# A nanobody against a PqqD family protein

The target is a PqqD family protein, or possibly one domain of it, from a Verrucomicrobiota bacterium. The site is a patch of β-strands with an adjoining helix.

Target sequence: MTMDSIVVAGNDQVTTDLDGETIGLQMANGIYFNLNPVGTSVWKLIQEPRKVRRIYEELINEYTVQPEVCERDLLALLQQLAEAQLVIVES

Starting nanobody: QVQLQESGGGSVQAGGSLTLSCAASGYIDSIAIMGWFRQAPGKENEGVAAIILSSGSTTYADSVKGRFTISRDNAKDTVYLRMNSLKPEDTAIYYCASWQRSSVTLSGPQYWGQGTQVTVSS

Here is the predicted structure of the unmutated complex.
């Protein structure tokens, strides 16, 4: 997973916005997921294929966060979601 | 702690219908999602259907889409699985499961029922 990777949400999840967060389930794996407000912003952006760098640019513009922390945490989140098959990496 | 109790299993002929129920008790306010899994003899456990209790949003395994419907009651402590156009391949033990609201990013089902048998004869 790199800043030049293209990512998109998988197509086998159901989600709901709850109190500014996202809760969801991937039925194939039985995996519940919860995303905090920043993760919810990421999730909404990846409903269409999106380059990670573009997601990062949106987060930096939307949130008060240090660039190196944002990059590290964004890549870690996307990697975790990809390992759970909630995110597809198209490259 | 949550307890889940299934009911409604039984035997039917192919093409028939059954409705399963799963009643939750205990700390039910913590439940975010309820759903159904099934395990046929010699096969792995398979997700069937689930519903997000707060919104009513549903998801289904491809093998049951258009035939099965999951729903919830108004109190959001009971879910139903209406199974139509049953096939012999639907024969399995059906388990209710619940996913609790959690701050952990990823988790599996936390609670399971004991299962109810569904048998579909050809």
């Amino acid at each position: 997973m790199t800043m030049d990777s293209i990512v998109v949400a998988g197509n086998d999840q159901v989600t709901t916005d709850l109190d500014g967060e996202t809760i969801g389930l991937q039925m194939a794996n039985g995996i519940y997921f919860n995303l905090n407000p920043v993760g919810t912003s990421v999730w909404k952006l990846i409903q269409e294929p999106r380059k990670v760098r573009r997601i990062y640019e949106e987060l930096i513009n939307e949130y008060t966060v240090q660039p190196e922390v944002c990059e590290r945490d964004l890549l870690a989140l996307l990697q975790q979601l990809a390992e759970a098959q909630l995110v597809i990496v198209e490259s | 702690q949550v307890q889940l109790q299934e009911s409604g299993g039984g035997s039917v002929q192919a093409g028939g219908s059954l409705t399963l129920s799963c009643a939750a008790s205990g700390y039910i306010d913590s439940i975010a999602i309820m759903g159904w899994f099934r395990q046929a003899p010699g096969k792995e456990n398979e997700g069937v259907a689930a519903i997000i209790l707060s919104s009513g949003s549903t998801t289904y395994a491809d093998s049951v889409k258009g035939r099965f419907t999951i729903s919830r009651d108004n109190a959001k402590d009971t879910v139903y699985l209406r199974m139509n156009s049953l096939k012999p391949e639907d024969t399995a033990i059906y388990y209710c499961a619940s996913w609790q609201r959690s701050s952990v990013t990823l988790s599996g089902p936390q609670y399971w029922g004991q299962g109810t048998q569904v048998t579909v004869s050809s």

All structures and binding outcomes here are computational predictions, not assay results. Residues are numbered sequentially along each chain, not by an antibody scheme.

Initially, the binder's CDR2 covers target Val14 to Thr16, CDR1 meets Leu25 and Tyr32, and CDR3 runs along the Tyr32 strand toward the helix. Each variant is compared with the parent sequence, the best design up to that point.

## 1. Ser103 to Pro, Thr105 to Ile

In CDR3, Ser103 grazes target Asn34, while Thr105 makes a backbone hydrogen bond with Asn34 and rests on Gln80. As a result of these mutations, predicted affinity increases, and both are kept.

Ile105 gives up that bond but reaches Ala84 as well as Gln80, and binder Leu106 pairs its backbone with target Tyr32. Hydrophobic packing on the helix may help, as may a loop stiffened by proline; this variant cannot separate them.

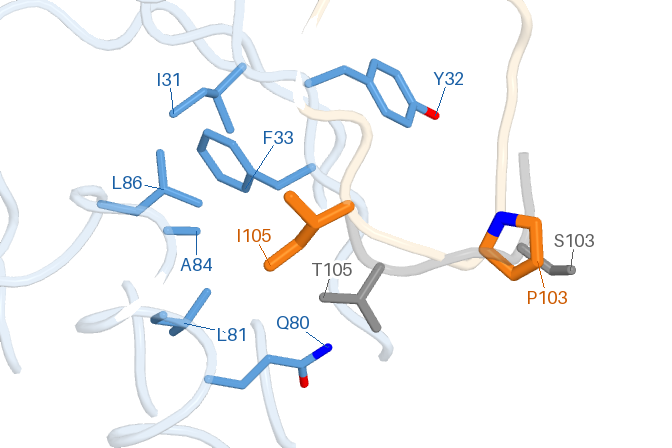
Thr105 to Ile and Ser103 to Pro near target Tyr32, Gln80 and Ala84, with old side chains gray, new ones orange and target residues blue. In every panel, a dashed line is a polar contact in that particular model; only those that persist from model to model count as bonds in the text.

## 2. Ile52 to Val

Ile52, in CDR2, lies across target Val14, Thr15 and Thr16. The valine variant underperforms the parent sequence in predicted binding.

Val52 picks up target Ile23 but loses Thr15, so the shorter side chain probably covers this strand less well.

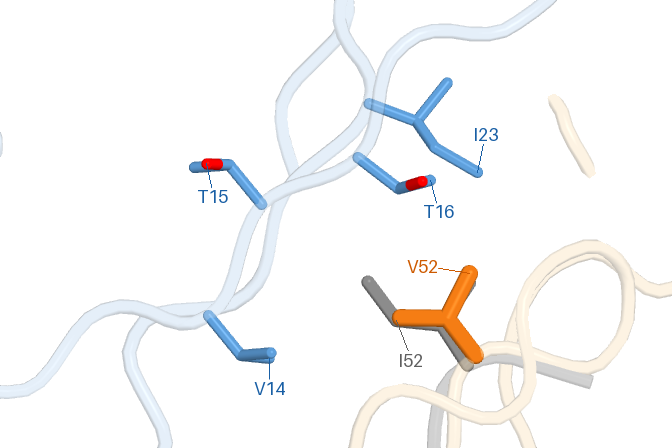
Ile52 to Val beside target Val14, Thr15, Thr16 and Ile23.

## 3. Ser54 to Trp, Ser57 to Phe, Ile105 to Gln

The serines only brush the target's Val14 to Thr16 stretch, and Ile105 sits on Gln80 and Ala84. Our model suggests that these mutations severely hinder recognition.

Trp54 finds no stable contact. Phe57 leans on target Thr16, which binder Ser55 no longer holds. Gln105 recovers the Asn34 backbone bond but loses the helix packing. Either disruption could be responsible.

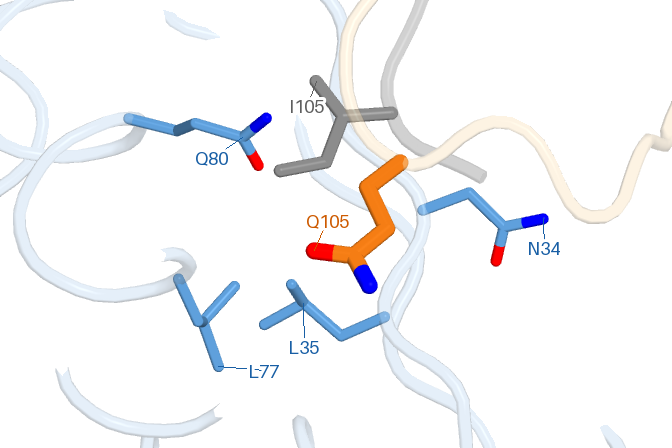
Ile105 to Gln near target Asn34, Leu77 and Gln80, with the old binder laid onto the new pose.

## 4. Arg101 to Trp

Arg101, in CDR3, rests against target Leu18. Here's what tryptophan does: it lowers predicted affinity.

Trp101 leaves Leu18 and only skims Ile23 and Tyr32, while binder Ile105 slips off target Gln80. The broad indole may fit poorly here.

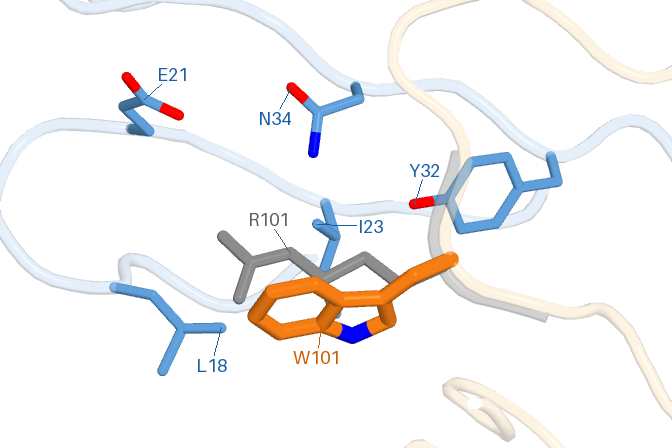
Arg101 to Trp among target Leu18, Glu21, Ile23 and Tyr32.

## 5. Ser102 to Thr, Val104 to Glu, Ile105 to Val

Ser102 hydrogen-bonds through its backbone to target Tyr32, Val104 grazes that residue, and Ile105 meets the helix. With these mutations, predicted affinity holds, and the parent sequence stays.

Thr102 keeps the bond, Glu104 remains peripheral, and Val105 touches the helix only lightly. That looser packing is either tolerated or offset by the other mutations.

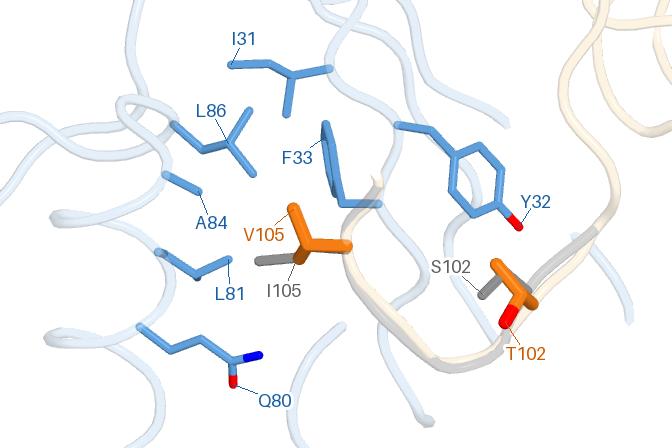
Ile105 to Val and Ser102 to Thr near target Tyr32, Gln80 and Ala84.

## 6. Val104 to Gly

Val104 makes only glancing contact with target Tyr32. The glycine variant outperforms the parent sequence in predicted binding and replaces it.

Gly104 forms a backbone hydrogen bond with target Asn34. Having no side chain, glycine probably lets the loop bend close enough to pair with the strand.

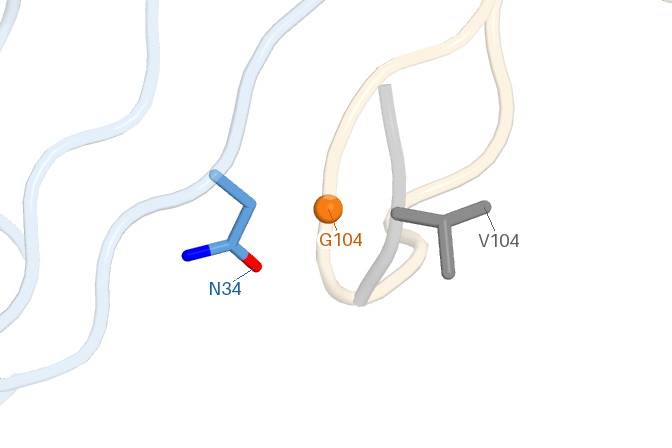
Val104 to Gly beside target Asn34.

## 7. Arg101 to Tyr

In the new parent sequence, Arg101 lies on target Leu18 and Ile23 and forms a salt bridge with Glu21. Our model suggests that tyrosine leaves recognition essentially unaffected, so it is not adopted.

Tyr101 keeps the hydrophobic contacts without the salt bridge. Covering Leu18 and Ile23 appears to matter more than charge.

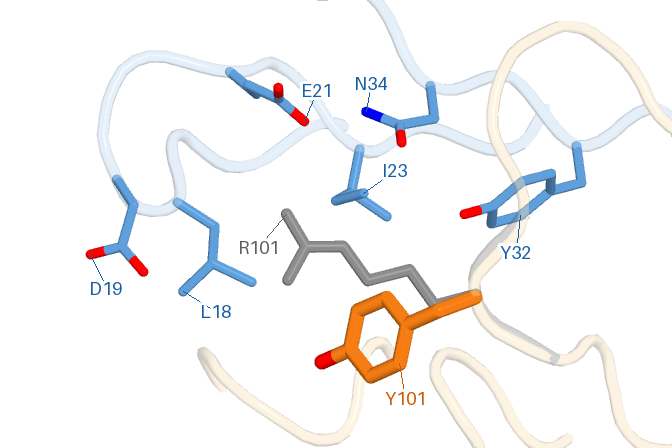
Arg101 to Tyr beside target Leu18, Glu21 and Ile23.

## 8. Gly108 to Tyr

Gly108, in CDR3, just reaches target Gly30. Here's the effect of tyrosine: predicted affinity falls.

Tyr108 makes the same faint contact, so the contacts do not explain the loss. The loop may need glycine's flexibility.

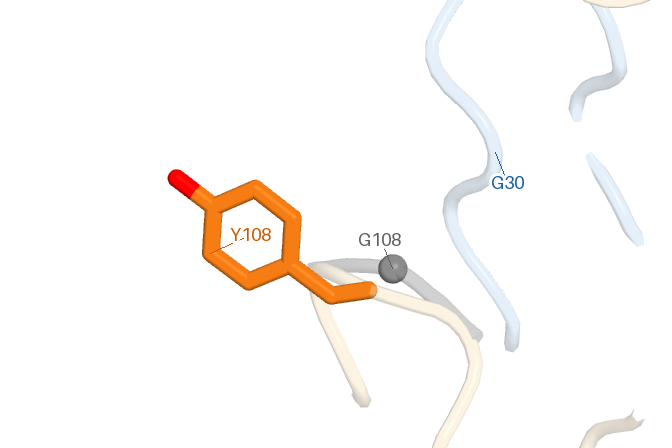
Gly108 to Tyr beside target Gly30.

## 9. Asp29 to Ser, Arg101 to Tyr, Ser102 to Thr

Asp29, in CDR1, has no lasting target contact; Arg101 engages Leu18, Glu21 and Ile23, and Ser102 bonds to Tyr32. Predicted affinity holds after these mutations, and none is retained.

Ser29 stays off the target, Tyr101 covers Leu18 and Ile23, and Thr102 preserves the backbone bond. The packing and backbone pairing survive, which likely explains the tie.

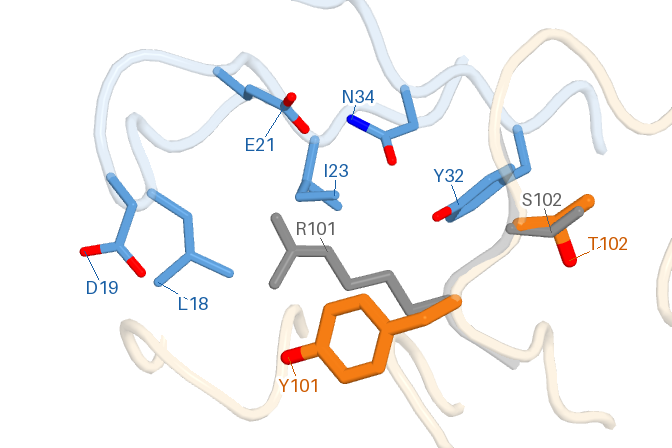
Arg101 to Tyr and Ser102 to Thr near target Leu18, Ile23 and Tyr32.

## 10. Arg101 to Tyr, Gly104 to Val

Arg101 contacts target Leu18, Glu21 and Ile23, and Gly104 pairs with Asn34. This variant falls far below the parent sequence in predicted binding.

Tyr101 packs as before, but Val104 loses the backbone bond. Since tyrosine alone is neutral, valine is the likely cause.

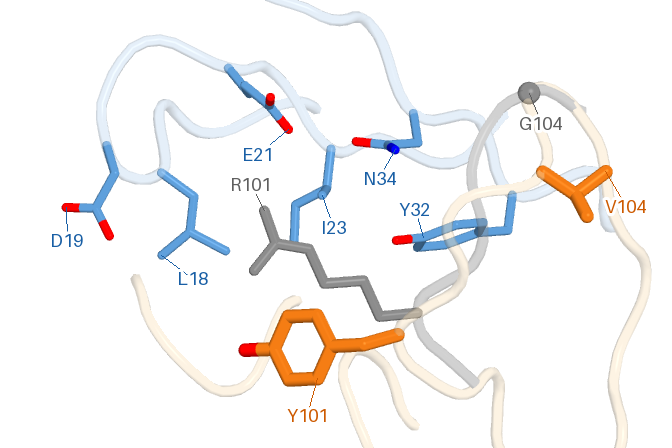
Arg101 to Tyr and Gly104 to Val near target Leu18, Ile23 and Asn34.

## 11. Gln100 to Tyr, Pro103 to Tyr

In CDR3, Gln100 brushes target Tyr32 and Pro103 brushes Asn34. Our model suggests that the two tyrosines hinder recognition.

Tyr100 remains marginal, while Tyr103 hydrogen-bonds to target Glu21 and packs against Asn34 and Asn36. Added contacts do not account for a loss; perhaps the loop misses proline's rigidity.

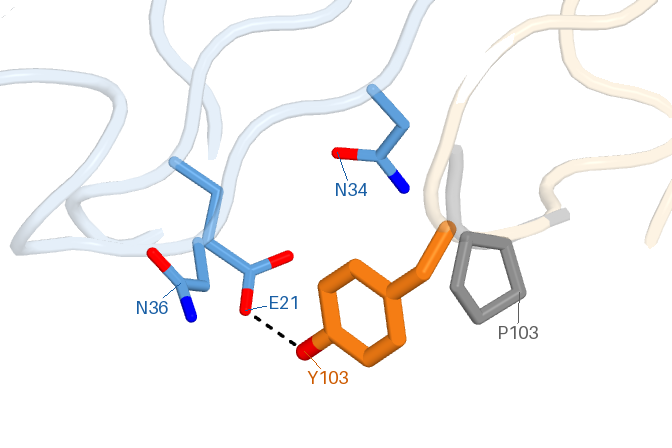
Pro103 to Tyr beside target Glu21, Asn34 and Asn36.

## 12. Ile33 to Phe, Gly104 to Thr

Ile33, in CDR1, nestles against target Ile23, Leu25 and Tyr32, and Gly104 bonds to Asn34. Here's what this pair does: it sharply lowers predicted affinity.

Phe33 adds target Gly24, but Thr104 loses the Asn34 bond and binder Ser55 releases target Thr16. Threonine probably fails as valine does, and the larger ring may also displace CDR2.

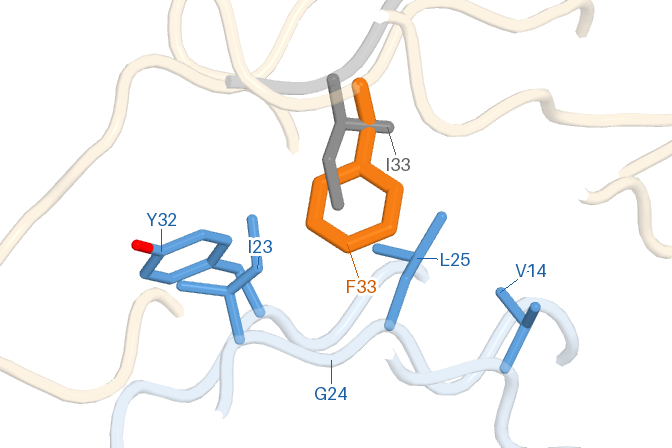
Ile33 to Phe among target Ile23, Gly24, Leu25 and Tyr32.

## 13. Ile105 to Leu

Ile105 now touches target Gln80, Ala84 and Leu86. With leucine, predicted affinity holds, and isoleucine stays.

Leu105 settles against Phe33, Leu81 and Leu86. This hydrophobic patch seems to accept either aliphatic shape.

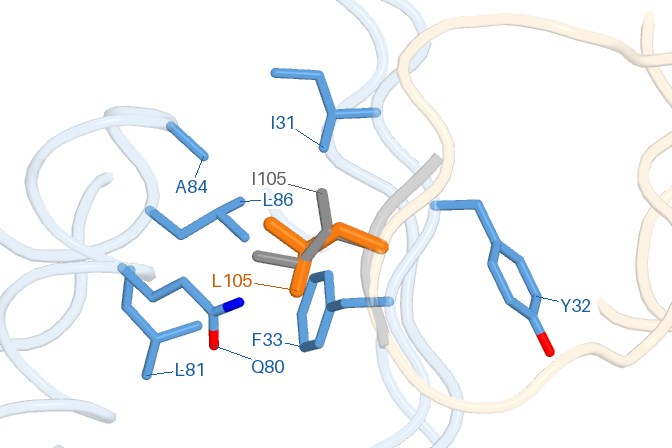
Ile105 to Leu near target Phe33, Leu81, Ala84 and Leu86.

## 14. Ser54 to Ala, Arg101 to Tyr, Leu106 to Val

Ser54 touches target Leu18, Arg101 engages Leu18, Glu21 and Ile23, and Leu106 pairs with and packs against Tyr32. The variant outperforms the parent sequence in predicted binding, and all three mutations are carried forward.

Ala54 loses steady contact, Tyr101 covers Leu18 and Ile23, and Val106 keeps its hold on Tyr32. Binder Gly108 gains a backbone bond with target Gly30. Valine favors strand conformations and may extend the pairing, but it is not tested alone.

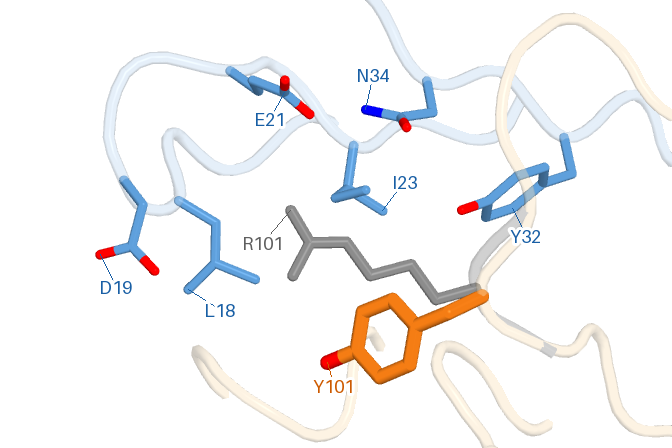
Arg101 to Tyr near target Leu18, Glu21 and Ile23.

## 15. Ile52 to Leu, Ser55 to Arg, Gly104 to Ser

Ile52 covers target Val14 to Thr16, Ser55 hydrogen-bonds to Thr16, and Gly104 pairs with Asn34. Our model suggests that these mutations hinder recognition.

Leu52 keeps the same partners, Arg55 trades Thr16 for the backbone of Asp17, and Ser104 loses the Asn34 bond. Even a small side chain at 104 seems to prevent pairing, though the other mutations may share the blame.

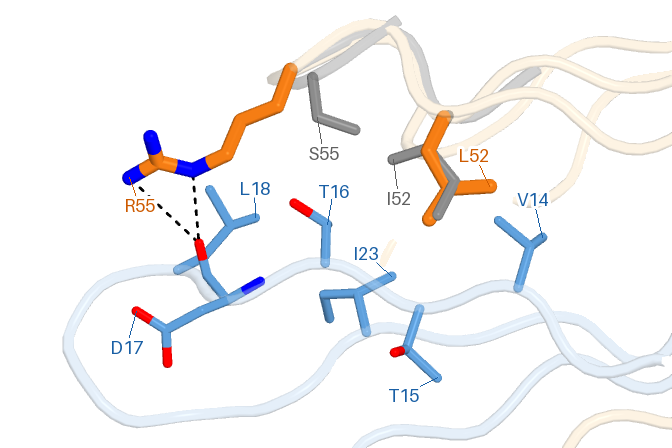
Ile52 to Leu and Ser55 to Arg along target Val14 to Asp17.

## 16. Thr59 to Ser, Ser102 to Gln

Thr59, in CDR2, touches target Val14 and Met27, and Ser102 bonds to Tyr32. Here's what these mutations do: they leave predicted affinity about the same, and neither is kept.

Ser59 loses Met27, which binder Ala50 picks up, possibly compensating. Gln102 retains the bond to Tyr32, as expected for a backbone interaction.

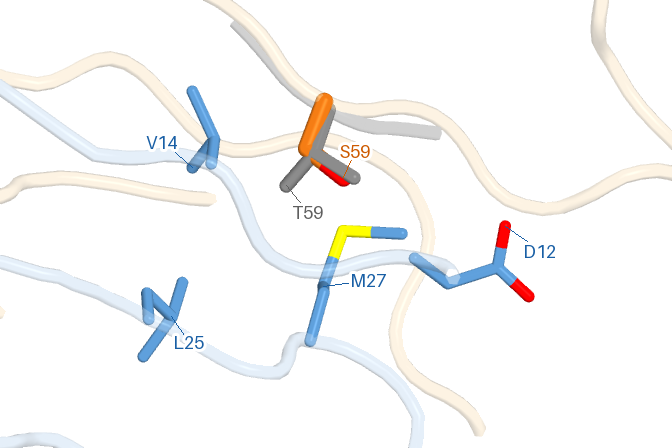
Thr59 to Ser beside target Val14 and Met27.

## What this target wants

The best design is variant 14, carrying Ala54, Tyr101, Pro103, Gly104, Ile105 and Val106. It is predicted to bind far better than the starting nanobody, with a confidently modelled interface.

Final sequence: QVQLQESGGGSVQAGGSLTLSCAASGYIDSIAIMGWFRQAPGKENEGVAAIILASGSTTYADSVKGRFTISRDNAKDTVYLRMNSLKPEDTAIYYCASWQYSPGIVSGPQYWGQGTQVTVSS

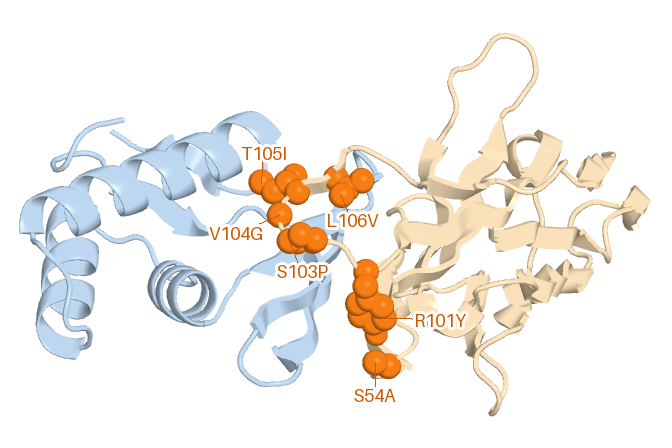
The final complex, with the target pale blue, the binder pale orange and side chains that differ from the start as orange spheres.

Above all, the predictions favor a CDR3 that pairs with the target's backbone: binder Gly104 with Asn34, Val106 with Tyr32, and Gly108 with Gly30. Position 102 also bonds to Tyr32 and tolerates serine, threonine or glutamine.

Around that pairing, they favor isoleucine or leucine at 105 against the target's helix, and tyrosine or arginine at 101 over Leu18 and Ile23. Binder Ile33 and Trp99 cover target Leu25 and Tyr32, although Trp99 is never varied. In CDR2, Ile52 and the small, hydrogen-bonding Ser55 suit the Val14 to Thr16 strand.

The predictions disfavor replacing glycine at 104, tyrosine at 108, tryptophan at 101 and valine at 52. Added aromatic bulk at 33, 54, 57, 100 or 103 also accompanies weaker predicted binding, though only in variants with several mutations.